Student: How does an antibody grip a site where nonpolar side chains lie among acids, amides and exposed backbone? The target is the pre-16S rRNA-processing nuclease YqgF from Cyanophyceae.

Target: MLVGFDPGRDKCGIAVVTEDGTVQYRAVVVAEEAIATLEHLCQQFAPTLVVMGDQTTARQWQQTLENHLPIPVVLVDERYSSLEARERYWQLHPPRGLIQLIPQSLRRIPGPIDDIVALILLERWRSQP

Starting Fv: VH: QVQLVQSGGGVVQPGRSLKLSCLASGYTSNLYFMNWVKQRPGRGLEWIGRINGFTDKIHYNQDFKDRFTISRDKSKNTLYLQMNSLRPEDTAVYYCARGFSSRLLDWGQGTLVTVSS VL: DIQMTQSPSTLSASVGDRVTITCKASENVLIYVSWYQQKPGKAPKLLIYGASKLATGVPSRFSGSGSGTDFTLTISSLQPDDFATYYCGQRYDSQYTFGQGTKVEVK

Predicted complex (target, then binder):
Amino acid sequence: MLVGFDPGRDKCGIAVVTEDGTVQYRAVVVAEEAIATLEHLCQQFAPTLVVMGDQTTARQWQQTLENHLPIPVVLVDERYSSLEARERYWQLHPPRGLIQLIPQSLRRIPGPIDDIVALILLERWRSQP
Amino acid sequence: QVQLVQSGGGVVQPGRSLKLSCLASGYTSNLYFMNWVKQRPGRGLEWIGRINGFTDKIHYNQDFKDRFTISRDKSKNTLYLQMNSLRPEDTAVYYCARGFSSRLLDWGQGTLVTVSS
Amino acid sequence: DIQMTQSPSTLSASVGDRVTITCKASENVLIYVSWYQQKPGKAPKLLIYGASKLATGVPSRFSGSGSGTDFTLTISSLQPDDFATYYCGQRYDSQYTFGQGTKVEVK
């Protein structure tokens, strides 16, 4: 089991996948509840690794997670992960009705996609040689 | 059922060493932190340090870092506190505690160490 | 290190009283505060974690509140089993610091 974590100021994205990439959990949570959620997921799924993006505040978040969780935290390249997550949203939630007529780049996503970013970070980690 | 069974205490002279043990059972040890906590007679609680059950990374309270060493033996499920250059102010009950984040979930029964001339 | 200051140090109360114990952190610790009960000759027992969450098996007369620097443990109606010493503890950073304790005694 692996955990993907996309930290943010207000909201955080969380995903749990099997070693072969099967999604077991994904959610967007308020940032103040992120550590408590990760604690619960560690007890439920016994993951062996947290994967997160390498953005500017990554070292602070990595240290915070390592203070609270026993499993290690690794960083991956997060550049363009939000753009990729927007594209992935429509693959996971195919458009219906008149929305299908709007080009994908112009469609409005109805909510946060931080959990999809977490999945993309996990895919990037698993794809490394 | 989680159990933390402590041993290794006693009466020792100042300047000597002592090694405390904490035998753990009833849980998956690599999913938790293991802590040592000191309590002098009639006094409050003082955190000594912890070991990460997954990575073996150790964090110490600075006041203990120079004389006390935390270690464990995975094959015996046993946590250790090595105490060197003991002083009279080290006279205390020492607890091991299983932790996760800010929670010290389960505590051993405590081990009395008395440092006296 | 983040210092945790409890008040009062000693509190005399009767069965049925509402008891309030406070803990003040020297720096913002968000919600990473736990409360422990200790009876003489026994190990501490976890009561509250995450500032307000009740630990398993702890009676509902115990409650916790607060965030940032100011935290409160409340016993809504004191029972005979509740005469003990209470400690707050924080682990917002890599250190774990405890308050000095509050002894709740029979009036």

Tutor: Every structure and binding outcome here is a computed prediction, with no measurement behind it. Numbering runs sequentially along each chain; H: and L: mark the antibody's heavy and light chains, and target residues have no prefix. Initially, H:F33, H:F54 and H:F100 gather around P70 in a target loop, while H:S101 hydrogen-bonds to E39 and H68.

Student: What comes of R to Y at position H:103, R to Y at position L:91 and D to N at position L:93?

Tutor: H:R103 forms a salt bridge with E39, L:R91 hydrogen-bonds to the N67 backbone, and L:D93 grazes N67. Computed binding goes up, making this the working design. L:Y91 rests against N67, while the other new residues make no lasting contact. H:L31 reaches P70 and H:R50 bonds to the N67 backbone. The salt bridge seems dispensable, though no single swap can take the credit.

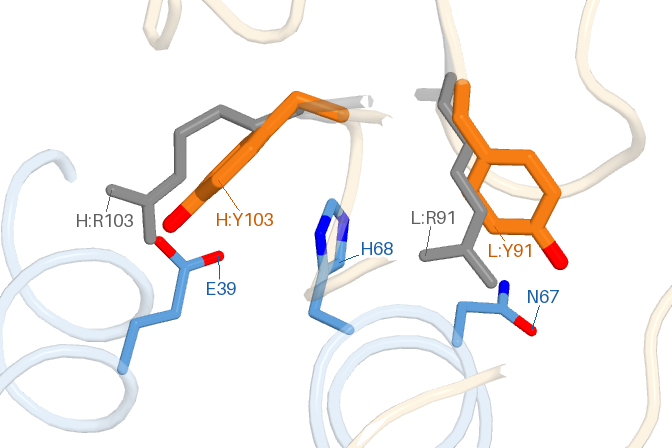
R to Y at positions L:91 and H:103 near E39, N67 and H68, with old side chains gray, new ones orange and target residues blue. In every panel, a dashed line is a polar contact in that particular model; the text counts only contacts that most of the models share.

Student: And T to F at position H:55?

Tutor: H:T55, in CDR-H2, just brushes P70 and P72. Computed binding goes down sharply, and no reliable complex emerges. There may be too little room for a ring beside this loop.

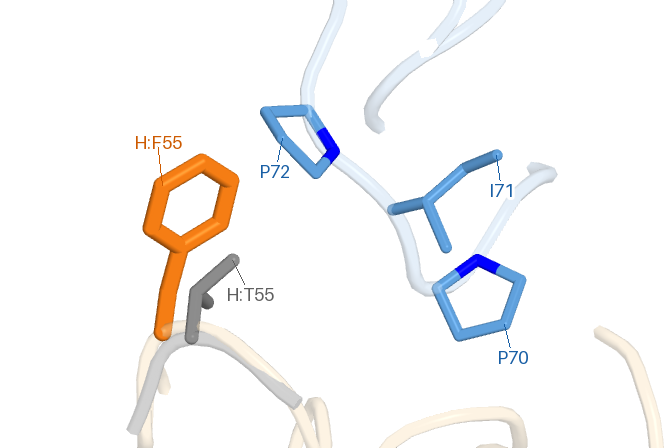
T to F at position H:55, beside P70, I71 and P72.

Student: What about L to Y at position H:31, S to M at position H:101 and Y to S at position L:91?

Tutor: H:L31 lies against A46 and P70, H:S101 bonds to E39 and H68, and L:Y91 touches N67. This step sends computed binding far down, leaving the antibody's placement uncertain. Losing the H:S101 hydroxyl could matter, but any of the swaps might be responsible.

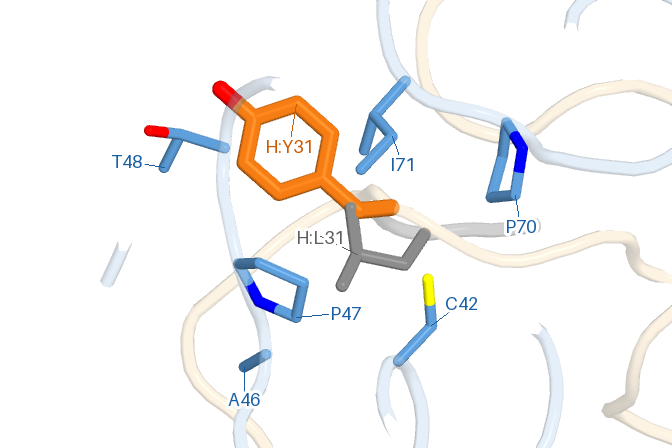
L to Y at position H:31, near C42, A46, P70 and I71.

Student: Suppose the only swap is F to Q at position H:100?

Tutor: That CDR-H3 ring spans E39, C42, Q43 and P70. Without it, computed binding goes down a long way. Glutamine keeps only Q43, and H:L31 loses P70, although new hydrogen bonds form elsewhere. A broad nonpolar face probably bridges the target's helix and loop better than a flexible amide.

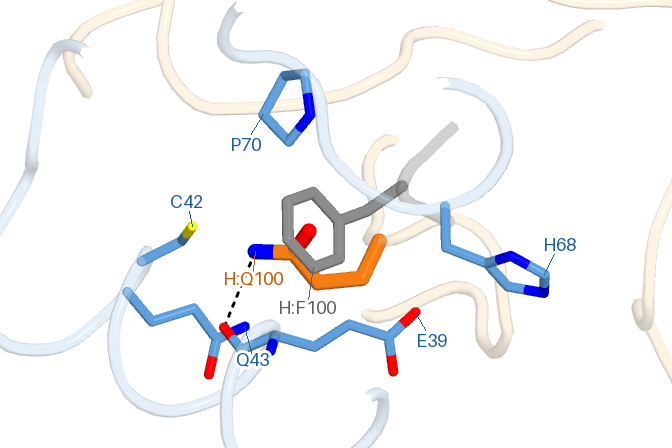
F to Q at position H:100, with E39, C42, Q43 and P70.

Student: How do S to P at position H:101, K to H at position L:53 and Y to Q at position L:91 fare?

Tutor: The serine bonds to E39 and H68, the lysine skims A36, and the tyrosine meets N67. Computed binding goes down steeply. H:P101 touches only H68, L:H53 grazes E33, and L:Q91 has no stable partner. H:R50 and H:N52 lose their bonds to the target backbone. Proline has neither a hydroxyl nor a backbone NH to donate, which may contribute.

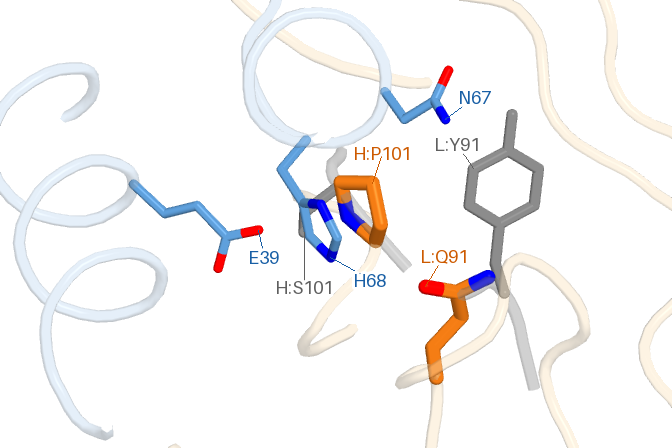
S to P at position H:101 and Y to Q at position L:91, near E39, N67 and H68.

Student: Next, L to Y at position H:31, F to I at position H:100 and K to V at position L:53?

Tutor: H:L31 meets A46 and P70, H:F100 stretches from E39, C42 and Q43 to P70, and L:K53 skims A36. Here computed binding goes down. H:Y31 finds room against C42, P70 and I71, but H:I100 retains only Q43. Since glutamine does likewise, position H:100 may need reach as well as nonpolar character.

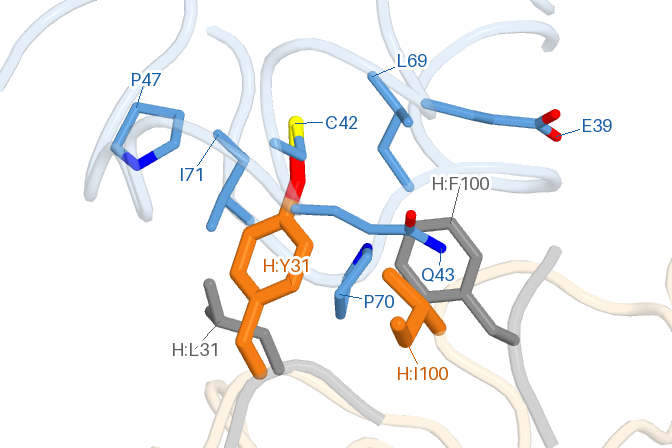
L to Y at position H:31 and F to I at position H:100, with C42, Q43, P70 and I71.

Student: And L to F at position H:31, F to N at position H:100 and S to T at position H:102?

Tutor: H:L31 and H:F100 both lean on P70 and its surroundings, while H:S102 brushes H68. Computed binding goes down heavily, with no trustworthy arrangement to inspect. Removing the H:F100 ring is a plausible cause, though this step doesn't isolate it.

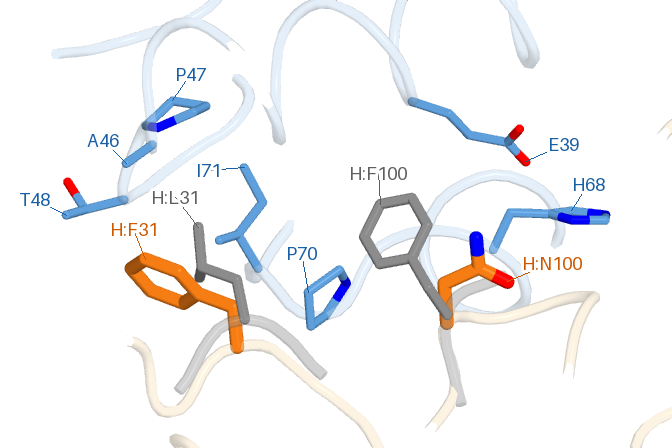
L to F at position H:31 and F to N at position H:100, overlaid on the earlier pose near E39, A46 and P70.

Student: What follows from N to V at position H:52, with Y to R at positions L:32 and L:91?

Tutor: H:N52 hydrogen-bonds to the P70 backbone, L:Y32 rests on I35 and H68, and L:Y91 meets N67. Computed binding goes far down, and the docking is too uncertain to read. Valine's side chain cannot hydrogen-bond, which is one possible explanation.

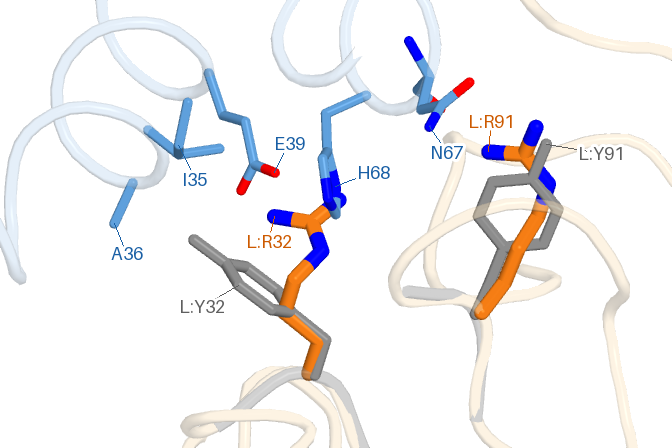
Y to R at positions L:32 and L:91, overlaid on the earlier pose near I35, N67 and H68.

Student: How about L to A at position H:31, K to A at position L:53 and Y to F at position L:92?

Tutor: H:L31 contacts A46 and P70, whereas L:K53 only grazes A36, and L:Y92 grazes H68. Computed binding goes down. H:A31 scarcely reaches P47, P70 and I71, and neither new light-chain residue holds a contact. Alanine may be too small to fill this spot.

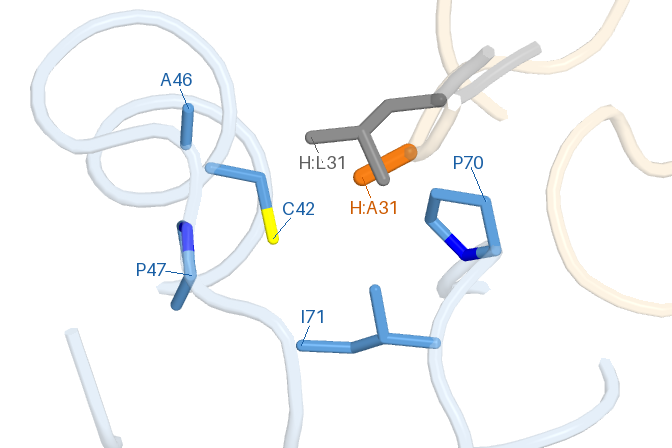
L to A at position H:31, near A46, P47, P70 and I71.

Student: What does L to V at position H:31 do alone?

Tutor: It replaces the same CDR-H1 leucine on A46 and P70. Computed binding goes up, and valine joins the working design. It nestles against C42, A46, P70 and I71. The backbones of H:S101 and H:S102 now bond to E39, while the H:S101 side chain releases it and H:F54 leaves P70. A compact, branched side chain probably fits more snugly, letting CDR-H3 settle differently.

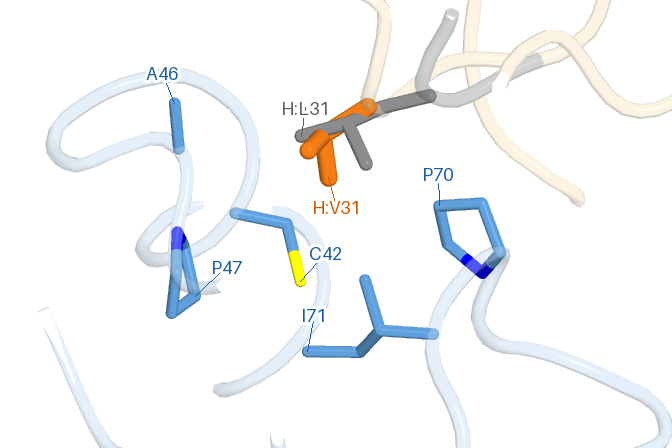
L to V at position H:31, among C42, A46, P70 and I71.

Student: And Y to R at position L:32 by itself?

Tutor: This CDR-L1 tyrosine lies on I35 and H68. Computed binding stays about level, so the working design keeps tyrosine. Arginine touches the same residues, its long carbon stem perhaps standing in for the ring.

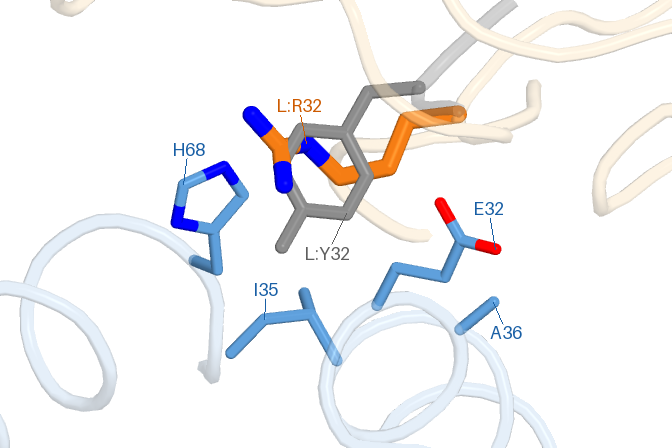
Y to R at position L:32, beside I35 and H68.

Student: What if that swap comes with N to S at position H:52 and I to S at position L:31?

Tutor: L:Y32 covers I35 and H68, H:N52 bonds to the P70 backbone, and L:I31 presses against E32 and E33. Computed binding goes up, and all three enter the working design. H:S52 preserves the backbone bond, L:S31 has no steady partner, and L:R32 keeps I35. H:T55 now meets I71, while L:Y91 and L:S94 gain hydrogen bonds to N67. Since arginine alone changes little, the serines may help, perhaps by easing the fit and taking a greasy group away from acids.

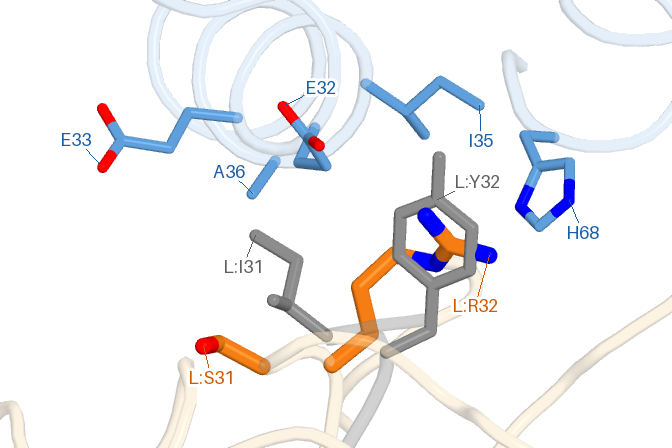
Y to R at position L:32 and I to S at position L:31, near E32, E33 and I35.

Student: What happens with Y to E at position H:32, S to D at position H:52 and F to Y at position H:54?

Tutor: H:Y32 brushes Q43 and P70, H:S52 bonds to the P70 backbone, and H:F54 covers T48, I71 and P72. Together the swaps drive computed binding far down, with no dependable placement. Aspartate would be a poor partner for a backbone carbonyl, but that remains a guess at the cause.

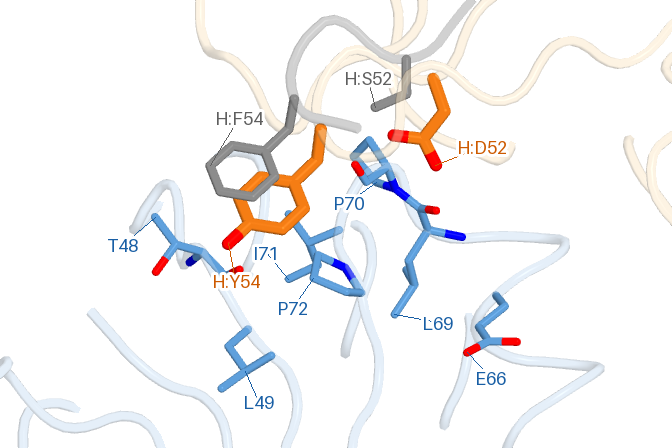
F to Y at position H:54 and S to D at position H:52, overlaid on the earlier pose near T48, P70, I71 and P72.

Student: And F to M at position H:54, S to R at position H:102 and R to K at position L:32?

Tutor: H:F54 sits on T48, I71 and P72, H:S102 holds E39 through backbone and side chain, and L:R32 touches I35. Computed binding goes down severely. No credible complex shows why; losing the flat ring or crowding E39 could each hurt.

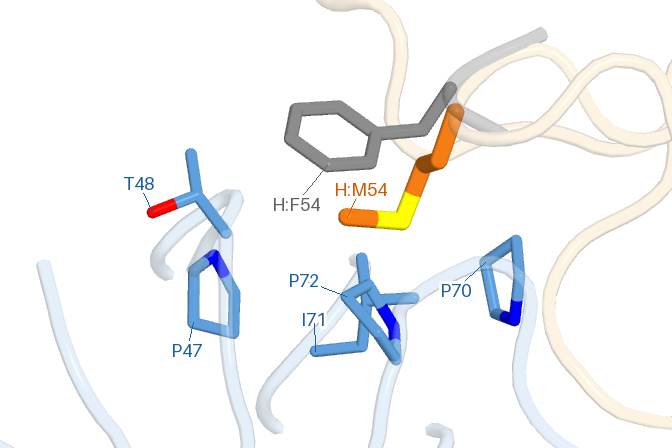
F to M at position H:54, overlaid on the earlier pose near T48, I71 and P72.

Student: What about Y to H at positions H:103 and L:91, plus N to L at position L:93?

Tutor: By now H:Y103 hydrogen-bonds to Q43, L:Y91 bonds to N67 and leans on H68, and L:N93 grazes N67 and H68. With these swaps, computed binding goes down. H:H103 keeps the Q43 bond, but L:H91 and L:L93 merely skim H68, and L:S94 releases N67. The lost bonds around N67 seem the likeliest reason.

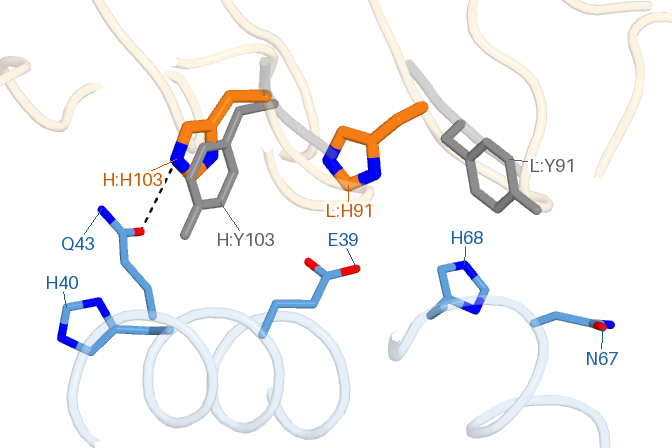
Y to H at positions L:91 and H:103, with Q43, N67 and H68.

Student: And L to G at position H:105?

Tutor: This CDR-H3 leucine rests against Q43. Computed binding is essentially unchanged, and the working design retains leucine. Glycine makes no lasting contact, suggesting that this packing contributes little.

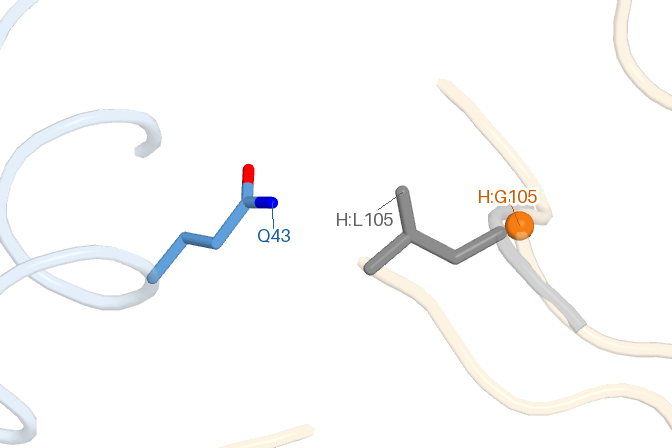
L to G at position H:105, beside Q43.

Student: Which design comes out best overall?

Tutor: The one carrying H:V31, H:S52, H:Y103, L:S31, L:R32, L:Y91 and L:N93. Its computed binding is far above the starting design's, and its interface is confidently predicted.

Final Fv: VH: QVQLVQSGGGVVQPGRSLKLSCLASGYTSNVYFMNWVKQRPGRGLEWIGRISGFTDKIHYNQDFKDRFTISRDKSKNTLYLQMNSLRPEDTAVYYCARGFSSYLLDWGQGTLVTVSS VL: DIQMTQSPSTLSASVGDRVTITCKASENVLSRVSWYQQKPGKAPKLLIYGASKLATGVPSRFSGSGSGTDFTLTISSLQPDDFATYYCGQYYNSQYTFGQGTKVEVK

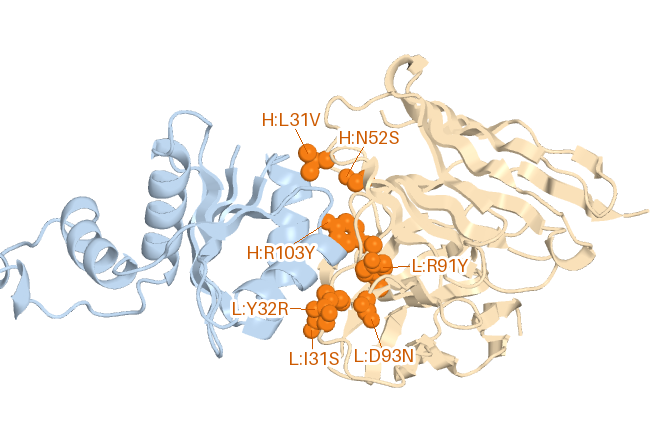
The whole final complex, with the target pale blue, the binder pale orange and side chains that differ from the start as orange spheres.

Student: So what does this target want from a binder?

Tutor: The predictions favor closely fitted nonpolar side chains around the P70 loop. Single swaps support compact valine at H:31 and phenylalanine at H:100. The rings of H:F33 and H:F54 complete that surface, though their separate contributions are untested.

Around this core, the predictions favor hydrogen-bond donors: serine at H:52 for the P70 backbone, serines at H:101 and H:102 for E39 and H68, and H:R50, L:Y91 and L:S94 for N67. A salt bridge to E39 appears unnecessary, and L:32 and H:105 each tolerate a quite different residue.

They argue against a bulky ring at H:55 and against giving up the ring at H:100. Less certainly, because those swaps come in groups, they discourage alanine or aromatics at H:31, valine or aspartate at H:52, and replacing the CDR-H3 serines with proline or larger side chains.